# Fitting a Helical Minibinder to an LprI-like Domain

The target is a lysozyme inhibitor LprI-like N-terminal domain-containing protein from the cyanobacterium Pseudanabaena. The sequence used here may represent only one of its domains.

Target sequence: MNFINNNKVLPTSLGFMLTCFLGAVLPLSAQERTNCARANSGVEQQRCARLAYEKADRELNSVWKDVISQLSGNEKERLIDRQLAWINERDATCDRETQDNRRGSGYRIFLNSCLRRVTIERTEFLREYLR

Starting minibinder, 63 residues: QFEFEISDSLFQRLQRLMRRFERNNDDDDDDFFDDDGDDGGGASRRILQILRMLLRYFLRNFA

The two are predicted to dock like this:
Amino acid sequence: MNFINNNKVLPTSLGFMLTCFLGAVLPLSAQERTNCARANSGVEQQRCARLAYEKADRELNSVWKDVISQLSGNEKERLIDRQLAWINERDATCDRETQDNRRGSGYRIFLNSCLRRVTIERTEFLREYLR
Amino acid sequence: QFEFEISDSLFQRLQRLMRRFERNNDDDDDDFFDDDGDDGGGASRRILQILRMLLRYFLRNFA
Repeated sequence: MNFINNNKVLPTSLGFMLTCFLGAVLPLSAQERTNCARANSGVEQQRCARLAYEKADRELNSVWKDVISQLSGNEKERLIDRQLAWINERDATCDRETQDNRRGSGYRIFLNSCLRRVTIERTEFLREYLR
Repeated sequence: QFEFEISDSLFQRLQRLMRRFERNNDDDDDDFFDDDGDDGGGASRRILQILRMLLRYFLRNFA
């Protein structure tokens, strides 16, 4: 879909400009729909690392909802306590792994990569929890 | 999907806020020389406790 070549900006009413303005607040790179196989700039690479972590986090939350819905009483509350502890340990682990790079241009890529990795590991643990 | 992603995003932001507050609390000077009480440390600890309660609420009720 190559609408950039059309270059047809029709004359606009104020209502049309307002609608386009609200839609155009997004950054230009958002138009690429996060093509991470082609991420070349540091900004795109940071975004892709964050999106990969956020995807892993959504999968963890989905598995969490499934697991916790099957538990009750003390076992449910204990697993909630363990998940709270895990959240703190994830953050501490990834802060330690990235502390030497905190001022570097790759810091957010390394941080989100660590967060993604440990989140996937926790998700696998939870998938096996009820087996 | 929009409802689900908003909830995940809020939960994720809460986790980041809690982590940043804990890090600042570790680096903060909570042993002010003339203040052996928990007034300064107590307020920070209370805020952390509230954030932890919110995380627990989301874990229990988000599912």

The target's site is almost entirely helical. Nonpolar side chains such as Trp64, Ile80, Leu84 and Ile87 lie among acidic residues (Glu54, Asp57, Glu77, Asp81, Asp91), basic ones (Arg50, Lys65, Arg90) and amides (Asn61, Gln83, Asn88). The binder meets this surface with two helices.

All structures here are computed, and every outcome rests on a prediction about the interface, with no affinity measured. Each mutant is made from and compared with the reference, the best design so far, which at first is the starting sequence.

## p.Arg56Gln

The replacement p.Arg56Gln is predicted to be harmful. Arg56, in the binder's second helix, forms salt bridges with the target's Glu77 and Asp81 and lies against Leu84. Glutamine is shorter and neutral, so losing the charge pairing is a likely cause, although the mutant cannot be placed reliably on the target.

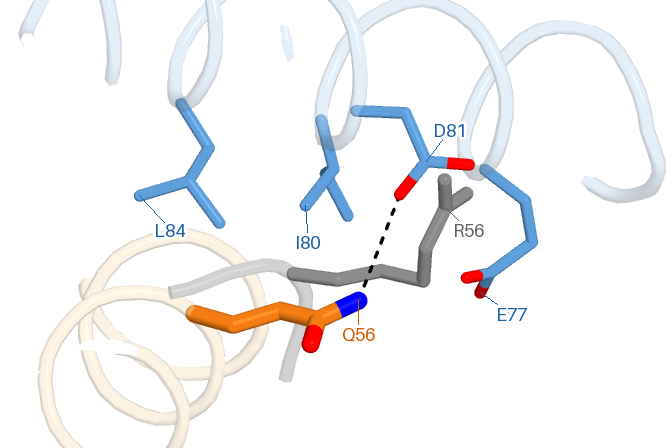
The p.Arg56Gln replacement, with the old side chain in gray, the new one in orange, and target residues Glu77, Ile80, Asp81 and Leu84 in blue. Each close-up shows one of several predicted models, with close polar atoms joined by dashes; the text counts only contacts that most of the models share.

## p.Ile50Glu + p.Phe62Ser

The mutant p.Ile50Glu + p.Phe62Ser comes out behind in the prediction. Binder position 50, in the second helix, has no lasting contact with either side chain. In the terminal loop, Phe62 only grazes the target's Lys65, whereas serine rests against it and hydrogen-bonds to Trp64. These apparent gains do not explain the result. The binder's Glu22 also comes near the target's Asp91, a possible repulsion, but neither replacement can be singled out.

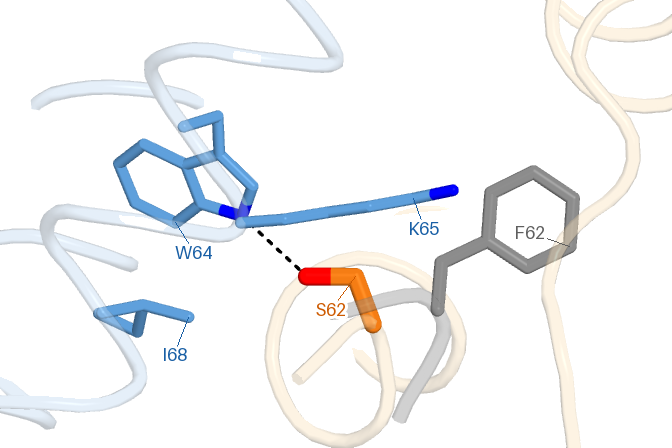
The p.Phe62Ser replacement beside target residues Trp64, Lys65 and Ile68.

## p.Met18Ser

Predicted binding is reduced by p.Met18Ser. Met18, in the binder's first helix, brushes the target's Asn88, while the much shorter serine keeps no regular contact. The binder also shifts, and its Asp8 loses a hydrogen bond to the target's Asn61. A marginal residue may thus influence how the whole helix sits.

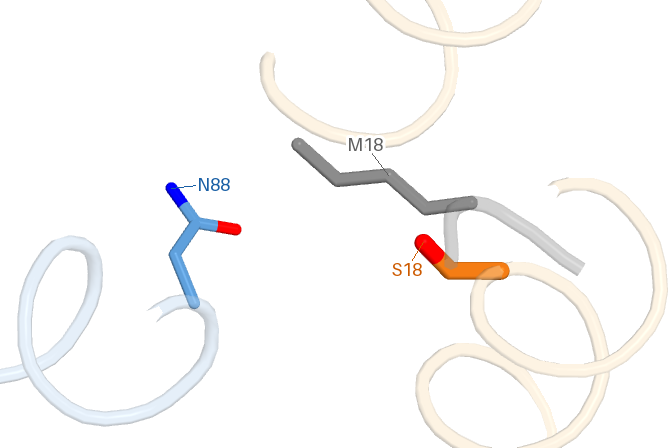
The p.Met18Ser replacement near target residue Asn88.

## p.Gln15Asp + p.Ala63Thr

Together, p.Gln15Asp + p.Ala63Thr are predicted to diminish binding greatly. Gln15, in the binder's first helix, leans on the target's Ile87 and hydrogen-bonds to Arg90, while the binder's last residue, Ala63, just reaches the target's Lys65. No dependable arrangement emerges for the mutant. Aspartate might seem a good partner for arginine, but it is shorter than glutamine and would put a charge beside nonpolar Ile87. That explanation is tentative, since position 63 changes too.

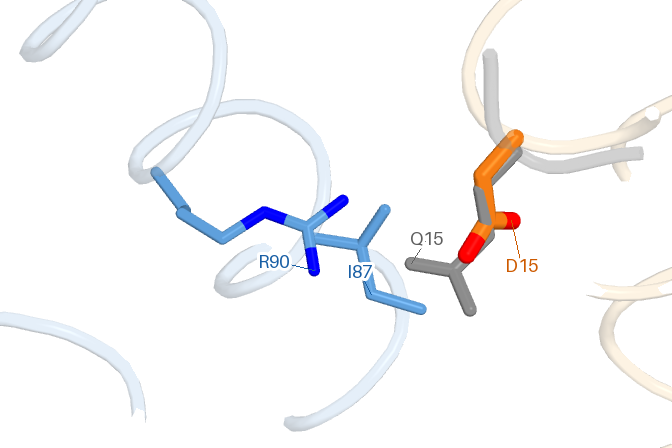
The p.Gln15Asp replacement, overlaid on the reference pose, with target residues Ile87 and Arg90.

## p.Arg56Ile

The p.Arg56Ile mutant underperforms severely in silico, and its position on the target is uncertain. Isoleucine could in principle preserve the nonpolar contact with the target's Leu84, but it offers nothing to Glu77 or Asp81. With glutamine also behind, though by less, the inference is that binder position 56 benefits from both reach and positive charge.

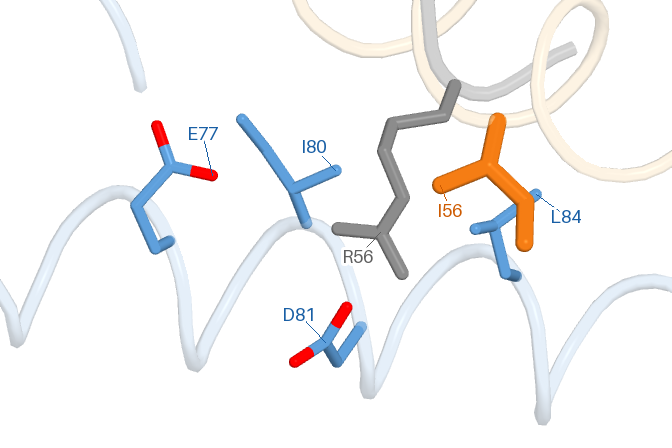
The p.Arg56Ile replacement, superimposed on the reference pose, with target residues Glu77, Ile80, Asp81 and Leu84.

## p.Gln12Leu + p.Leu59Val

The pair p.Gln12Leu + p.Leu59Val is predicted to be very harmful. Gln12, in the binder's first helix, only skims the target's Glu54 and Asp57. Leu59, in the second, nestles among the target's Trp64, Ile80, Gln83 and Leu84 and makes a backbone hydrogen bond to Trp64. The mutant has no well-defined binding mode. Valine, shorter and less suited to helices, probably fills this space poorly, although its effect is not separated from that of the other replacement.

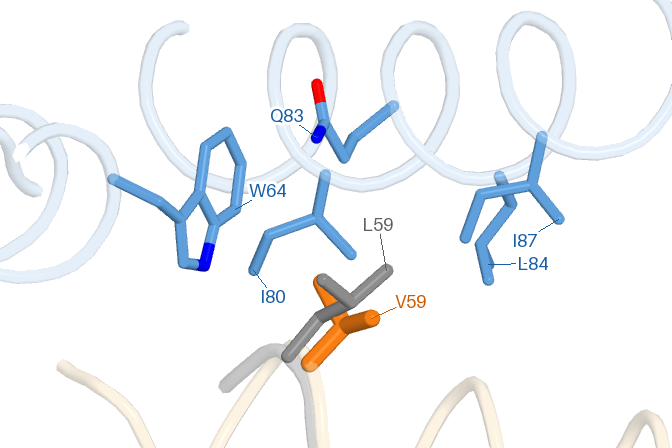
The p.Leu59Val replacement among target residues Trp64, Ile80, Gln83, Leu84 and Ile87.

## p.Arg60Met

With p.Arg60Met, predicted binding is sharply reduced. Arg60, late in the binder's second helix, pairs with the target's Glu77 and lies along Ile80. Methionine resembles the flexible stem of arginine but lacks its charged tip, which suggests that the salt bridge matters. The modelled complex is too uncertain to show what methionine touches.

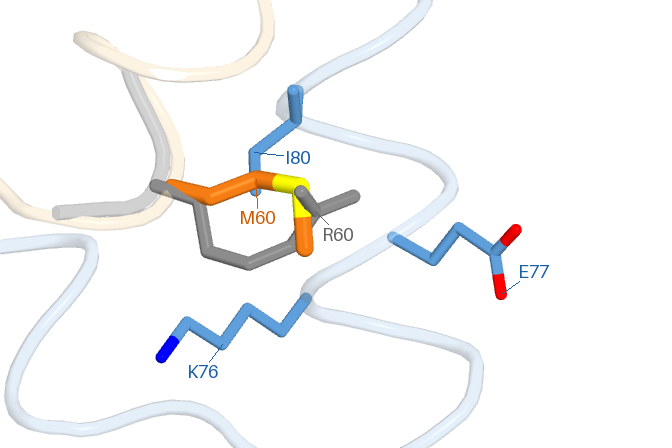
The p.Arg60Met replacement beside target residues Lys76, Glu77 and Ile80.

## p.Arg60Tyr

The p.Arg60Tyr mutant comes out far behind in the prediction, with no trustworthy placement. Tyrosine offers a ring that might cover the target's Ile80 and a hydroxyl that might bond to Glu77, but no positive charge. Bulk and hydrogen-bonding capacity apparently do not make up for arginine here. The starting design remains the reference.

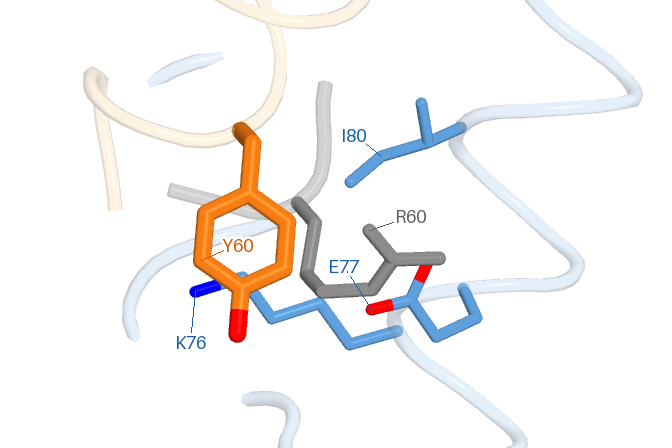
The p.Arg60Tyr replacement with target residues Lys76, Glu77 and Ile80.

## p.Ser9Glu + p.Met53Glu + p.Leu55Met

The combination p.Ser9Glu + p.Met53Glu + p.Leu55Met is predicted to boost binding and becomes the reference. Binder positions 9 and 53, in the first and second helices, make no sustained contact before or after. At position 55, leucine meets the target's Leu84, while methionine extends to Ile87 as well. Wider coverage of this nonpolar patch is a plausible reason, but the glutamates could contribute through overall charge or helix stability.

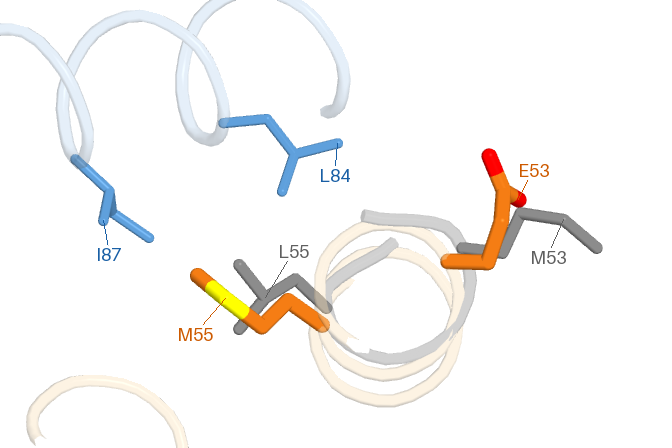
The p.Leu55Met and p.Met53Glu replacements, with target residues Leu84 and Ile87.

## p.Phe4Ile + p.Gln12Phe + p.Phe62Ala

Predicted binding is essentially unchanged by p.Phe4Ile + p.Gln12Phe + p.Phe62Ala, and the set is not kept. In the new reference, the binder's Phe4, in the first helix, has lost its original contact with the target's Lys65. Its Gln12 now hydrogen-bonds to the target's Asp57, and its Phe62 covers Asn61, Trp64 and Lys65.

In the mutant, Ile4 grazes Lys65, Phe12 trades the hydrogen bond for contact with the target's Tyr53, Glu54 and Asp57, and Ala62 only brushes Trp64 and Lys65. The binder's Arg60 adds a backbone hydrogen bond to the target's Lys76. Gains and losses may cancel.

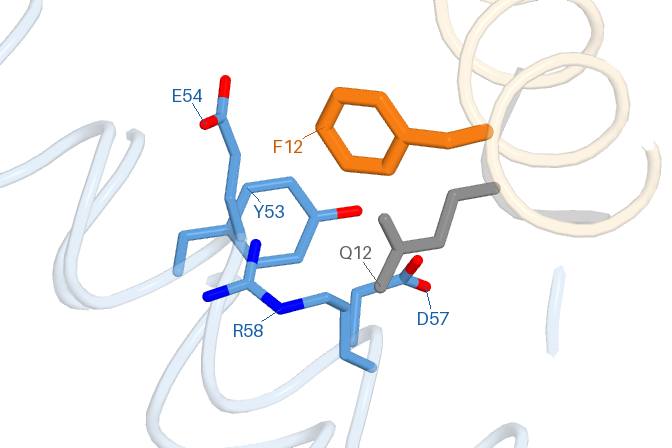
The p.Gln12Phe replacement beside target residues Tyr53, Glu54, Asp57 and Arg58.

## p.Phe4Trp + p.Phe11Leu + p.Arg52Val

In silico, p.Phe4Trp + p.Phe11Leu + p.Arg52Val underperforms by a wide margin, and no reliable complex emerges. The old contacts do not account for so large a loss. The binder's Phe4 has no stable partner, its Phe11 lightly meets the target's Asn61 and Ile87, and its Arg52, in the second helix, skims Leu84. The binder's own fold may be disturbed, but the responsible replacement is unknown.

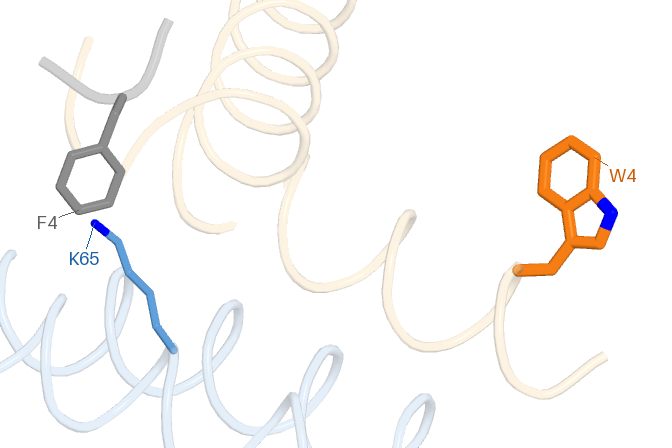
The p.Phe4Trp replacement, overlaid on the reference pose, with target residue Lys65.

## p.Ile47Thr

The replacement p.Ile47Thr is predicted to be harmless and is not carried forward. Neither side chain at this second-helix position engages the target consistently. The binder moves and its Arg23 gains a hydrogen bond to the target's Tyr107, without clear net benefit.

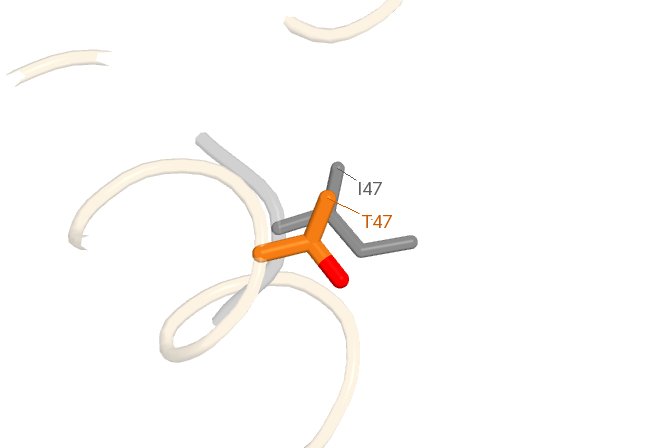
The p.Ile47Thr replacement, with the old binder superimposed on the new pose and no target residue near enough to draw.

## p.Glu22Leu

The p.Glu22Leu mutant comes out about level in the prediction, so the reference stands. Glu22, in the binder's first helix, sits near the similarly charged Asp91 of the target. Leucine removes that pairing and just reaches the target's Asn88. The repulsion is perhaps mild, as it often is when water screens the charges.

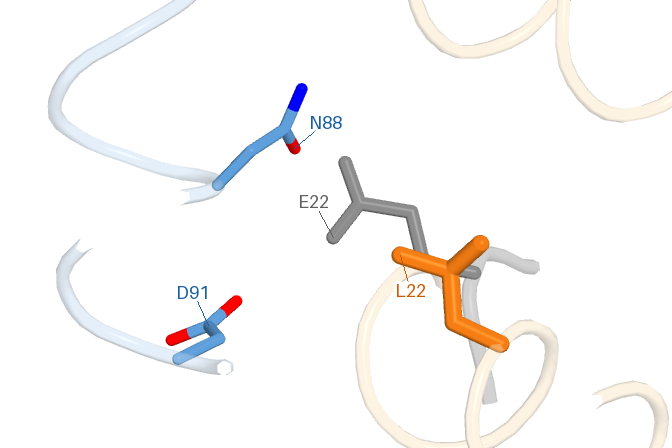
The p.Glu22Leu replacement near target residues Asn88 and Asp91.

## p.Arg16Asp

The charge reversal p.Arg16Asp is predicted to be helpful and joins the reference. Arg16, in the binder's first helix, makes only glancing contact with the target's Glu54, whereas aspartate forms a salt bridge with the target's Arg50. The binder's Arg19 now also lies near Arg50, but the new attraction apparently outweighs that repulsion.

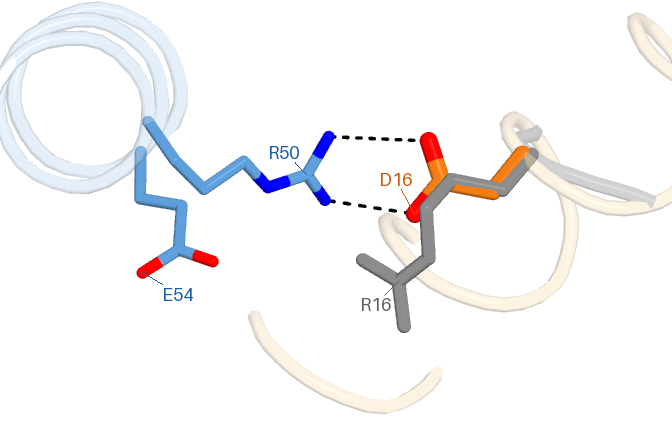
The p.Arg16Asp replacement with target residues Arg50 and Glu54.

## p.Glu22Val + p.Arg60Phe

Predicted binding is greatly reduced by p.Glu22Val + p.Arg60Phe, and the mutant cannot be positioned with confidence. Valine removes the binder's negative charge near the target's Asp91, while phenylalanine cannot keep the salt bridge to Glu77. Position 60 is the likelier cause, since methionine and tyrosine there are each very harmful in the prediction and leucine at 22 is harmless. Valine itself, however, is not tested alone.

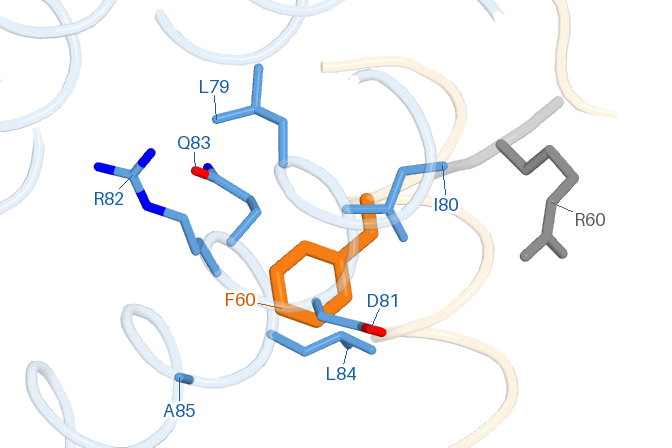
The p.Arg60Phe replacement, overlaid on the reference pose, with target residues including Ile80, Asp81, Gln83 and Leu84.

## p.Phe4Ile + p.Met18Asn

The mutant p.Phe4Ile + p.Met18Asn outperforms the reference in silico, and both replacements are kept. Binder position 4 has no persistent contact in either form. Asn18 turns methionine's faint touch on the target's Asn88 into a hydrogen bond. Amides can both donate and accept such bonds, and asparagine reaches farther than serine, which may explain their different outcomes. An indirect contribution from Ile4 remains possible.

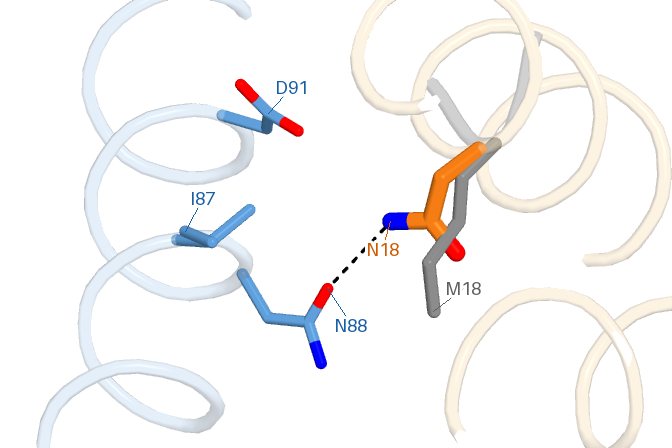
The p.Met18Asn replacement beside target residues Ile87, Asn88 and Asp91.

## p.Phe58Trp

With p.Phe58Trp, predicted binding is about the same, and the reference is retained. Phe58, in the binder's second helix, has no regular target partner, while the larger tryptophan reaches Asn61. The binder's Gln15 gains a hydrogen bond to the target's Asp57, but its Met55 loses contact with Ile87. The exchange appears roughly even.

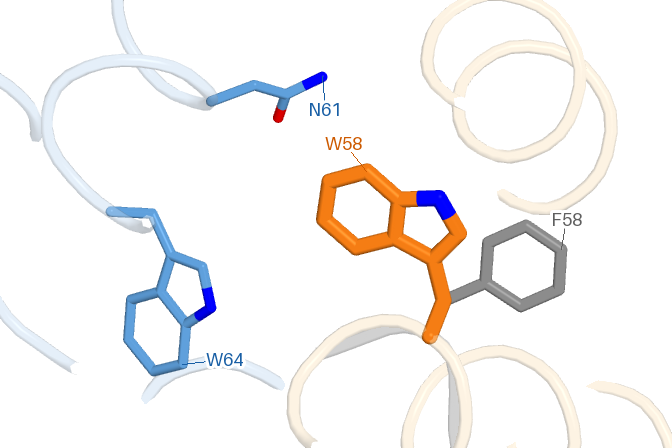
The p.Phe58Trp replacement near target residues Asn61 and Trp64.

## p.Ile50Glu

On its own, p.Ile50Glu is predicted to be harmless and is not adopted. Binder position 50 again makes no lasting contact, although Met55 loses its hold on the target's Ile87, so that contact seems dispensable here. The result points toward p.Phe62Ser as the liability in the earlier pair, with the caution that the reference has since changed.

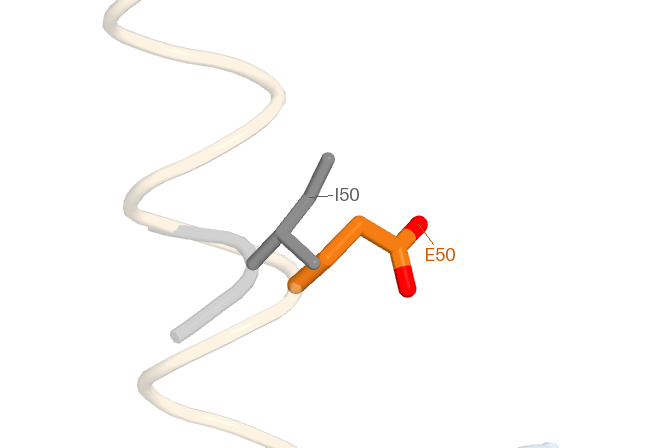
The p.Ile50Glu replacement, with the old binder overlaid on the new pose and no target residue close enough to show.

## The resulting design

The best design overall is p.Phe4Ile + p.Ser9Glu + p.Arg16Asp + p.Met18Asn + p.Met53Glu + p.Leu55Met. It comes out far ahead of the start in the prediction, and its interface is modelled with confidence.

Final sequence: QFEIEISDELFQRLQDLNRRFERNNDDDDDDFFDDDGDDGGGASRRILQILRELMRYFLRNFA

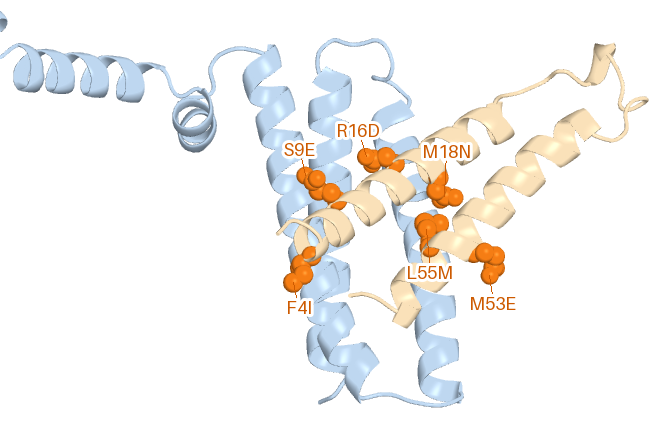
The whole final complex, with the target in pale blue, the binder in pale orange, and side chains that differ from the start as orange spheres.

## What this target wants from a binder

The predictions favor a second helix that combines nonpolar contact with positive charge. The binder's Leu59 fits among the target's Trp64, Ile80, Gln83 and Leu84, and its Met55 covers Leu84 and Ile87. Beside them, the binder's Arg56 and Arg60 pair with Asp81 and Glu77 while resting on Leu84 and Ile80. In the following loop, Phe62 lies over the target's Asn61, Trp64 and Lys65, though alanine is tolerated there alongside other replacements.

Along the first helix, the predictions favor polar side chains matched to their target partners: Asp8 with Asn61 and Lys65, Gln12 with Glu54 and Asp57, Gln15 with Arg90, Asp16 with Arg50, and Asn18 with Asn88. The acid at position 16 has the most direct support. Binder positions 22, 47, 50 and 58 each accept a replacement with little predicted effect.

Above all, the predictions argue against an uncharged residue at 56 or 60. They also disfavor serine at 18 and, less certainly because other replacements accompany them, valine at 59, aspartate at 15 and serine at 62. The combination of Trp4, Leu11 and Val52 is strongly disfavored too, so sparse contact with the target does not guarantee that a position is free to change.